# Fitting a minibinder around a tyrosine on a Rhizobium DUF982 protein

A loop tyrosine sits at the heart of this site on a DUF982 domain-containing protein from an unclassified Rhizobium, and two helices of a 94-residue minibinder gather around it. Every structure and outcome here is computed, and none has been measured at the bench.

Target sequence: MDPKRWSRPIYFQASRYGEFRTVTNTSEAATALNTAWPIDRGRSLKTAKRTCQQVLSGKRPPSEARNAFIAAAVEANVYVKER

Starting binder: SKEEKAKALAAAEEILRELEEEGEEASMESIMGAFNLIQELLESGILSDEILRRLWDRLERALIRGGNSPSTLRLRRRNFLRQAKKRRKRAARQ

Backbone model:
């Protein structure tokens, strides 16, 4: 399966005081959103999950999943480094 | 309490002062620590909204150096202010 890579990775903190993890593609982002996300509901979280699915299906460009992931992280009060 | 408020403010100011002194050499872990502390202070309600906004403005400069884009910072500021408004509403009812 094509993971739909991003041109720039995102570094994020999986829990408020936990270690940084790197996300380089849409498949990794979908896994993070579905398995260990700091909150269990939110509009940006729902949008990010849907966007990742659409990107992995080839219906949307990978950059849209990257942007949606960032919005979900902001919603969850999660620090991200995007550059 | 008054003493708790003073301690919380002093801790936040010390961390931000250290970040400002380190400048471009500040580690990602240090910037993250400041971010998390200010989020905790917002959630606790111990500091006034005016103080929290000043602390946030100082933190934003470090977040830019820590690799957050302007668009992400606009989302974070909006989210920060929304949380402060909700905190005030809960306090007023309780």
């Amino acid at each position: 399966m094509d993971p739909k890579r991003w041109s720039r990775p995102i570094y994020f903190q999986a829990s408020r005081y936990g270690e940084f993890r790197t996300v380089t593609n849409t498949s990794e982002a979908a896994t993070a959103l579905n398995t260990a996300w700091p909150i269990d509901r939110g509009r940006s979280l729902k949008t990010a999950k849907r966007t990742c699915q659409q990107v992995l299906s080839g219906k949307r460009p990978p950059s849209e999943a990257r942007n949606a992931f960032i919005a979900a992280a902001v919603e969850a009060n999660v620090y991200v480094k995007e550059r | 309490s008054k003493e708790e408020k003073a301690k919380a403010l002093a801790a936040a100011e010390e961390i931000l002062r250290e970040l400002e002194e380190e400048g471009e050499e500040a580690s990602m872990e240090s910037i993250m620590g400041a971010f998390n502390l200010i989020q905790e202070l917002l959630e606790s309600g111990i500091l006034s909204d005016e103080i929290l906004r000043r602390l946030w403005d100082r933190l934003e400069r470090a977040l830019i150096r820590g690799g957050n884009s302007p668009s992400t910072l606009r989302l974070r500021r909006r989210n920060f202010l929304r949380q402060a408004k909700k905190r005030r509403k809960r306090a007023a009812r309780q």

That tyrosine is the target's Y79. Binder helix 2 lies across it and reaches target Q13, R16, Y17 and F20. Helix 3 also touches it, the following loop runs along the target strand from V80 to E82, and helix 4 rests against target V74. All replacements are in the binder, each made on the current lead, which is initially the starting design.

## Trial 1: Position 76

R to P at position 76 replaces a helix 4 arginine that rests on target V74 and hydrogen-bonds to the backbone of target V78. The predicted verdict is greatly reduced binding. No reliable pose emerges, but proline lacks a backbone NH and probably disrupts the helix.

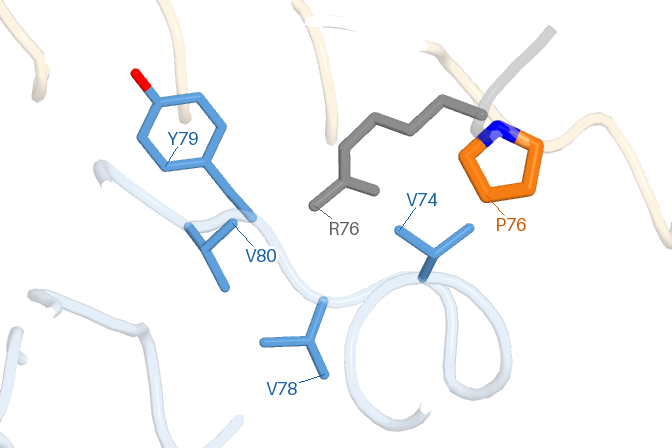
R to P at position 76, laid onto the earlier pose, with the old side chain gray, the new one orange and target V74, V78, Y79 and V80 blue. Throughout, dashed lines are the polar contacts of just the one model drawn; only those that persist from model to model count as bonds in the text.

## Trial 2: Position 68

N to I at position 68 changes a loop residue that hydrogen-bonds to the backbone of target V80. Were the binder to take it on, the expected result would be a large loss of binding. The variant cannot be placed with confidence. A branched, greasy side chain may fit poorly beside the strand's polar backbone.

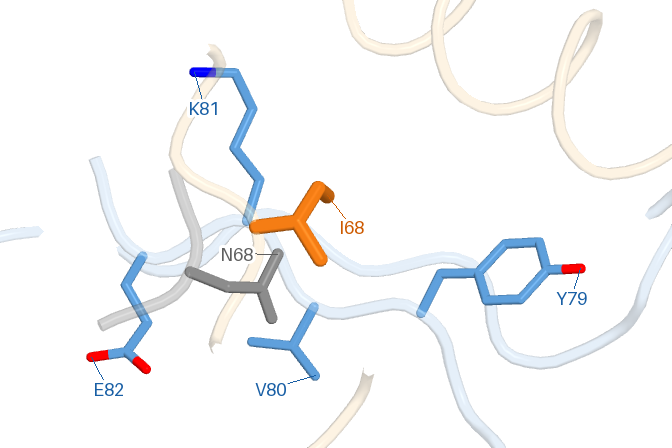
N to I at position 68, with target Y79, V80, K81 and E82.

## Trial 3: Position 37

L to F at position 37 enlarges a helix 2 residue that only grazes target Y17. The bottom line is that predicted binding is unaffected, and leucine stays. The ring finds no lasting partner, suggesting a peripheral position.

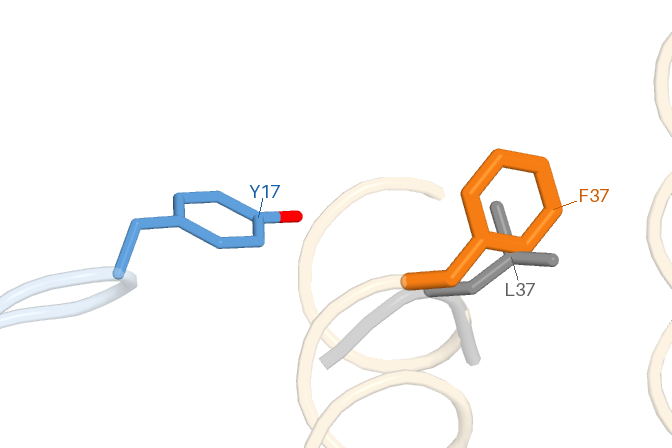
L to F at position 37, with target Y17.

## Trial 4: Positions 31, 68 and 76

This trial combines I to V at position 31, N to Q at position 68 and R to M at position 76. On the target, the isoleucine touches Y79, the asparagine the V80 backbone, and the arginine V74 and the V78 backbone. The variant is predicted to be strongly affinity-enhancing and becomes the current lead.

Valine still meets target Y79, and the longer glutamine keeps the backbone bond while reaching target K81. Methionine gives up arginine's hydrogen bond and lies against target V74 and V80, a plausible hydrophobic match. Binder G66 shifts its backbone bond from target Y79 to K81, and binder Q39 loses its bond to target N77. No single replacement can take the credit.

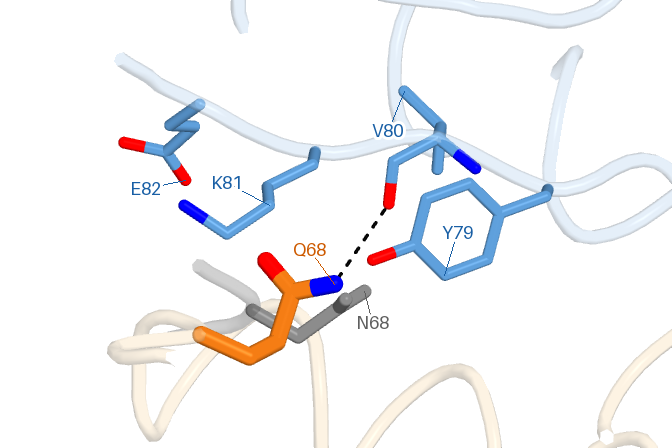
N to Q at position 68, with target Y79, V80, K81 and E82.

## Trial 5: Position 39

Q to H at position 39 alters a helix 2 residue lying against target N77. Introducing it increases predicted affinity, and histidine joins the current lead. The ring rests on the same asparagine, which gains a hydrogen bond from binder E43, while binder V31 eases off target Y79. The stiffer side chain may help organize this polar corner.

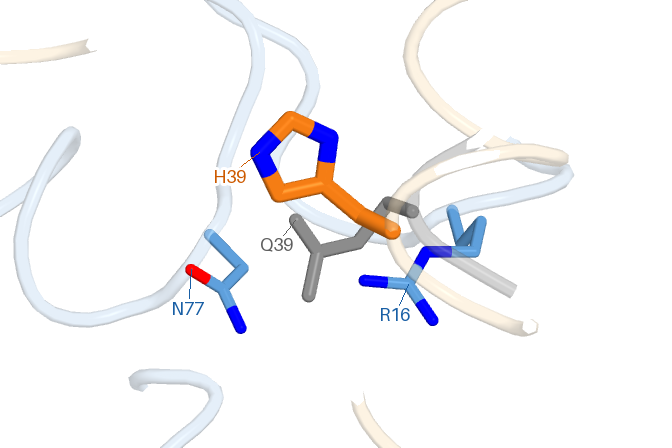
Q to H at position 39, with target R16 and N77.

## Trial 6: Position 35

F to S at position 35 replaces the helix 2 ring that covers target N77, V78 and Y79. The computed verdict is sharply reduced binding. Serine makes no steady contact, and the helix loses its polar links to target Q13, R16 and Y17. The ring probably seats this whole stretch.

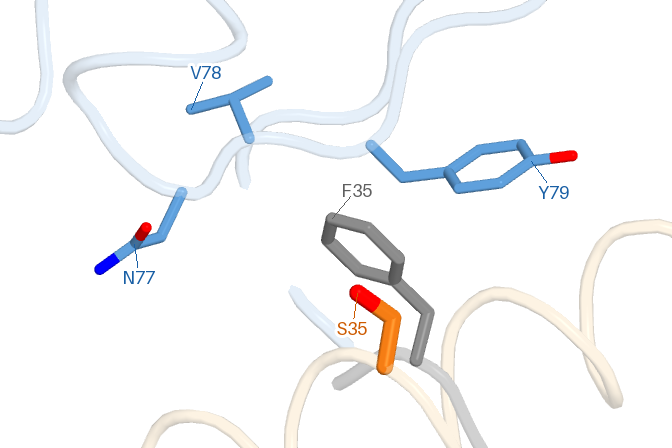
F to S at position 35, with target N77, V78 and Y79.

## Trial 7: Positions 66, 76 and 83

Here we have G to D at position 66, M to I at position 76 and Q to H at position 83. The glycine backbone bonds to target K81, methionine touches target V74, and glutamine bonds to target N77. Were the binder to adopt all three, the modelled result would be a loss of binding.

Aspartate gains a salt bridge to target K81 and a hydrogen bond to target Y79, isoleucine keeps the valine contact, and histidine only brushes target N77. The salt bridge to target R16 and the bonds from binder S69 and T72 to target E82 disappear, perhaps outweighing the gains.

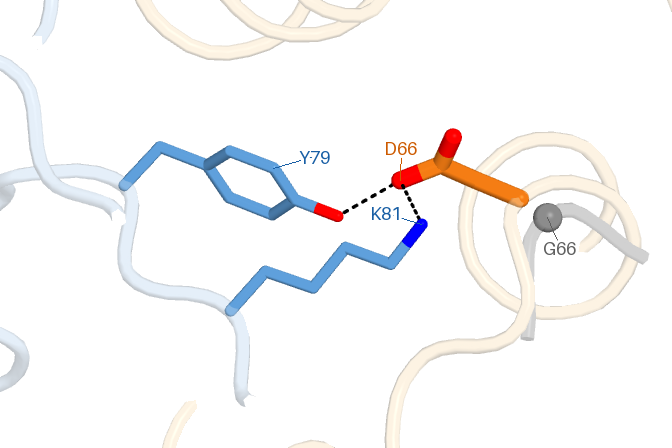
G to D at position 66, with target Y79 and K81.

## Trial 8: Positions 35, 68 and 75

F to Y at position 35 comes with Q to S at position 68 and L to Q at position 75. On the target, the old residues respectively cover N77 through Y79, bond to the V80 backbone, and touch A71 and V74. On balance, predicted binding is unaffected, and the current lead stands.

Tyrosine still covers target V78 and Y79, while the other two hardly reach the target. Binder M28, E29 and V31 pick up contacts that may compensate. In this combination, at least, the hydrogen bond from position 68 looks dispensable.

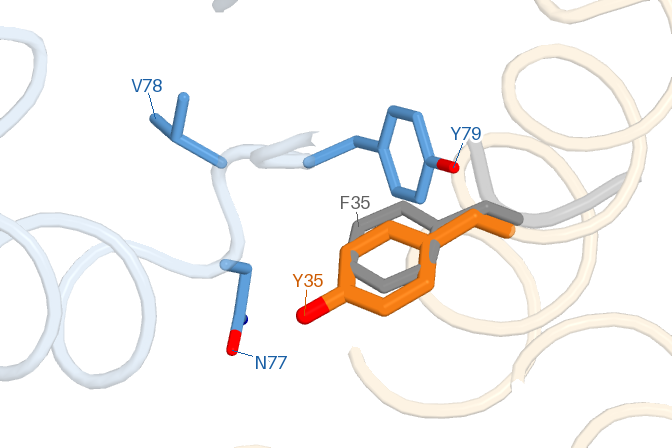
F to Y at position 35, with target N77, V78 and Y79.

## Trial 9: Positions 40, 63 and 66

The replacements are E to W at position 40, L to T at position 63 and G to E at position 66. On the target, the original glutamate touches R16 and bonds to Y17, leucine skims Y79, and the glycine backbone bonds to K81. This variant is computed to be affinity-lowering.

Tryptophan scarcely reaches target R16, threonine meets target Y79, and the new glutamate forms a salt bridge with target K81. As in trial 7, binder E43 loses its salt bridge and binder S69 its hydrogen bond. An acid at position 66 may tug the binder out of place, though neither trial isolates it.

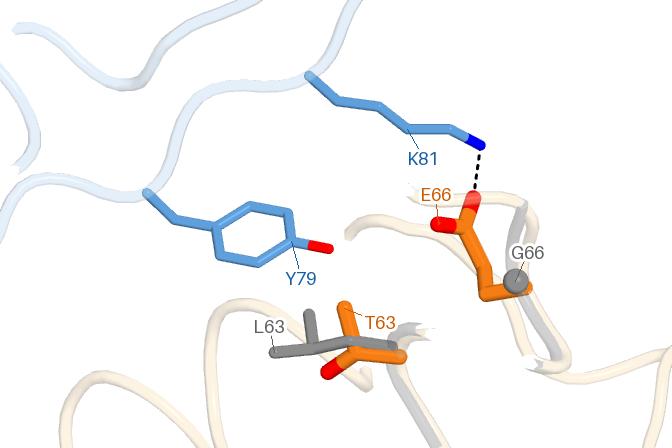
G to E at position 66 and L to T at position 63, with target Y79 and K81.

## Trial 10: Position 83

Q to K at position 83 changes a helix 4 residue that hydrogen-bonds to target N77. Introducing it leaves predicted affinity about the same, so glutamine stays. Lysine keeps that bond and adds one to the backbone of target E75, perhaps worth little in competition with water.

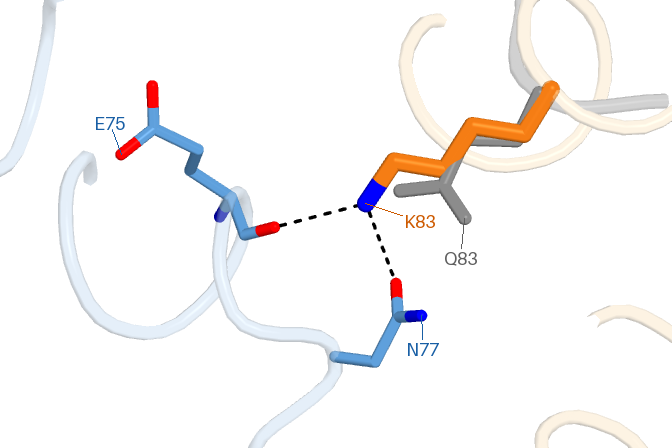
Q to K at position 83, with target E75 and N77.

## Trial 11: Position 68

Q to Y at position 68 puts a ring where glutamine bonds to the backbone of target V80. The verdict is reduced predicted binding. Tyrosine keeps that bond, adds one to target Y79 and leans on target V80 and K81, but binder T72 leaves target I70. Bulk in this loop may displace the start of helix 4.

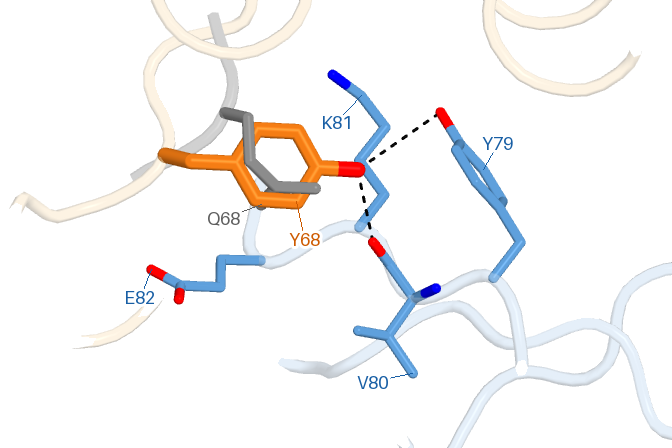
Q to Y at position 68, with target Y79, V80, K81 and E82.

## Trial 12: Position 69

S to A at position 69 removes a loop hydroxyl that bonds to target E82. Were the binder to carry it, we would expect essentially no change in binding, and serine is retained. Alanine only grazes the glutamate, which binder T72 probably holds well enough.

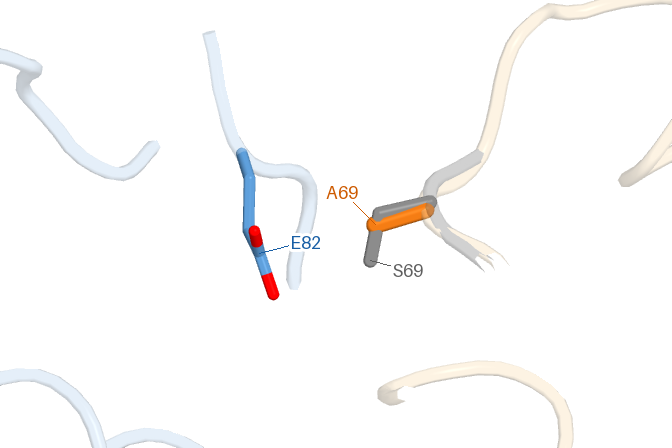
S to A at position 69, with target E82.

## Trial 13: Positions 31, 39 and 79

This trial joins V to M at position 31, H to Q at position 39 and N to S at position 79. On the target, valine skims Y79, histidine rests on N77, and asparagine touches V74 while bonding to its backbone and to N77. The bottom line is much poorer predicted binding.

Methionine reaches target Y79 and K81, and glutamine still touches target N77, but binder E43 loses its bond there. Serine keeps only the bond to target N77. Losing the grip on target V74 and undoing trial 5 are both plausible causes, though the effects cannot be separated.

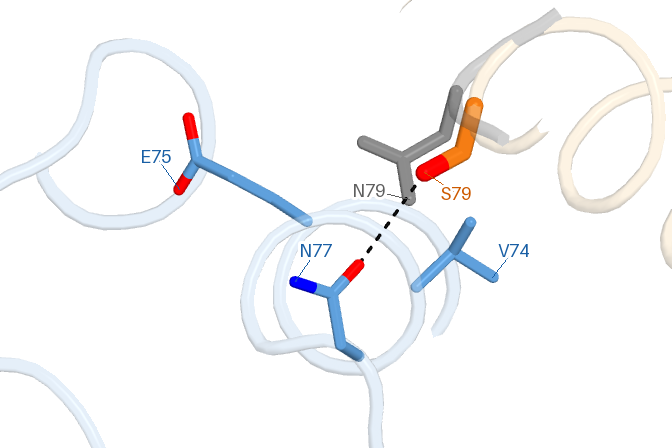
N to S at position 79, with target V74, E75 and N77.

## Trial 14: Position 32

M to G at position 32 removes a helix 2 side chain lying on target F20 and Y79. The variant is modelled as affinity-enhancing and becomes the current lead. Glycine itself hardly touches the target, but binder E29 now meets target F20, binder V31 returns to target Y79, and binder M28 moves from that tyrosine to target K81. Although glycine usually costs helix stability, the space may let its neighbours settle closer.

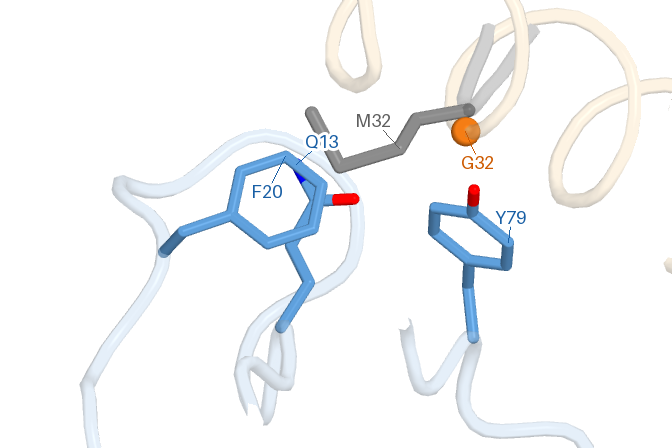
M to G at position 32, with target Q13, F20 and Y79.

## Trial 15: Position 36

N to A at position 36 removes a helix 2 amide that bonds to target Q13 and the backbone of target R16. Introducing it leaves computed affinity roughly unchanged, and asparagine stays. Alanine nestles against target R16 and Y17, and this, with its liking for helices, may offset the lost bonds.

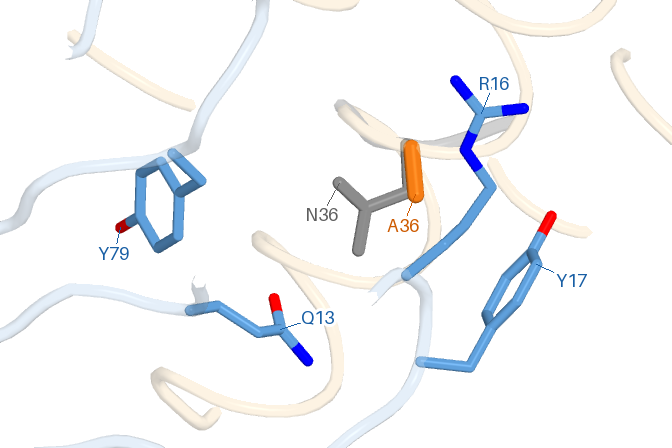
N to A at position 36, with target Q13, R16, Y17 and Y79.

## Trial 16: Position 40

E to A at position 40 shortens a helix 2 residue that lies against target R16 and Y17 and hydrogen-bonds to the latter. The predicted verdict is unchanged binding, so glutamate remains. Alanine merely brushes the arginine, suggesting those contacts contribute little.

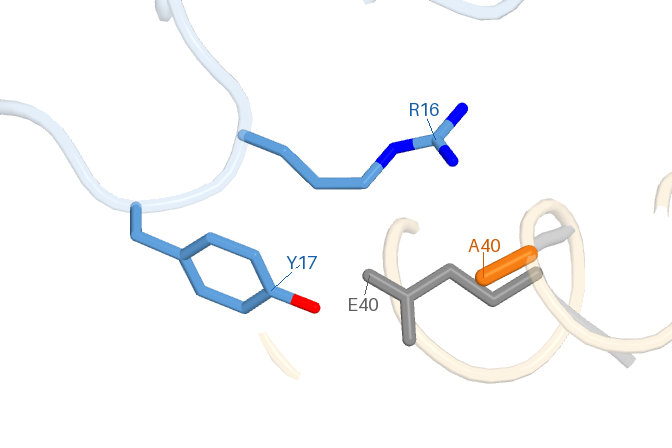
E to A at position 40, with target R16 and Y17.

## Trial 17: Positions 43, 63 and 66

E to R at position 43 accompanies L to Q at position 63 and G to S at position 66. On the target, glutamate pairs with R16 and bonds to N77, leucine touches Y79, and the glycine backbone bonds to K81. Were the binder to take these on, predicted binding would hardly change, and they are not kept.

All those contacts fade or vanish. Meanwhile binder H39 bonds to target N77, and binder Q68 and S69 settle against target K81 and E82, possibly making up the difference.

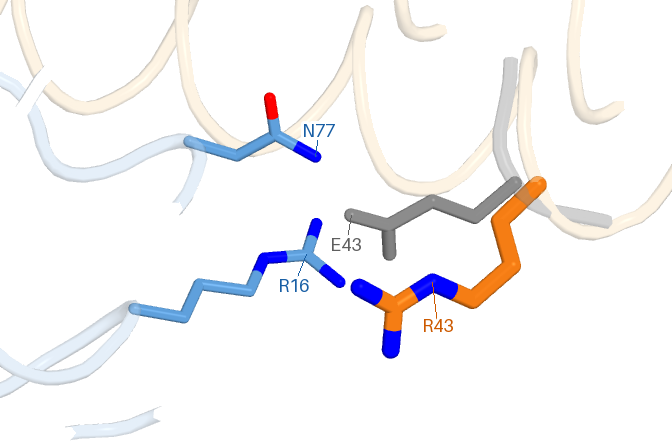
E to R at position 43, with target R16 and N77.

## What this target wants

The best design is the lead from trial 14, predicted to bind far better than the start. Its replacements leave the binder with V31, G32, H39, Q68 and M76.

Final binder: SKEEKAKALAAAEEILRELEEEGEEASMESVGGAFNLIHELLESGILSDEILRRLWDRLERALIRGGQSPSTLRLMRRNFLRQAKKRRKRAARQ

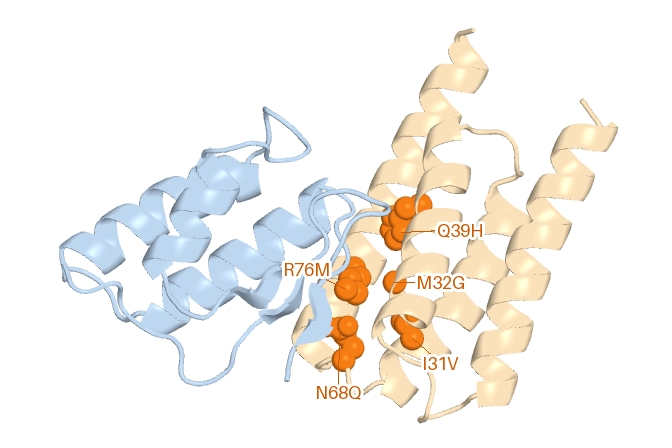
The final complex, with the target pale blue, the binder pale orange and side chains that differ from the start as orange spheres.

The predictions favor an aromatic ring at binder position 35 over target V78 and Y79, glycine rather than methionine at 32, and histidine at 39 against target N77. They favor valine at 31, glutamine at 68 and methionine at 76 as a set, placing a polar side chain by the target strand and a hydrophobic one on target V74. Binder N79 also seems worth keeping, though it changes only alongside other replacements. Binder positions 36, 37, 40, 69 and 83 each tolerate the single replacement tried.

The predictions argue against serine at binder position 35, proline at 76, isoleucine or tyrosine at 68 and, less certainly, an acid at 66. Extra hydrogen bonds and salt bridges are an unreliable guide here: the predictions appear to favor side chains that let helices 2 and 4 sit comfortably on the target together.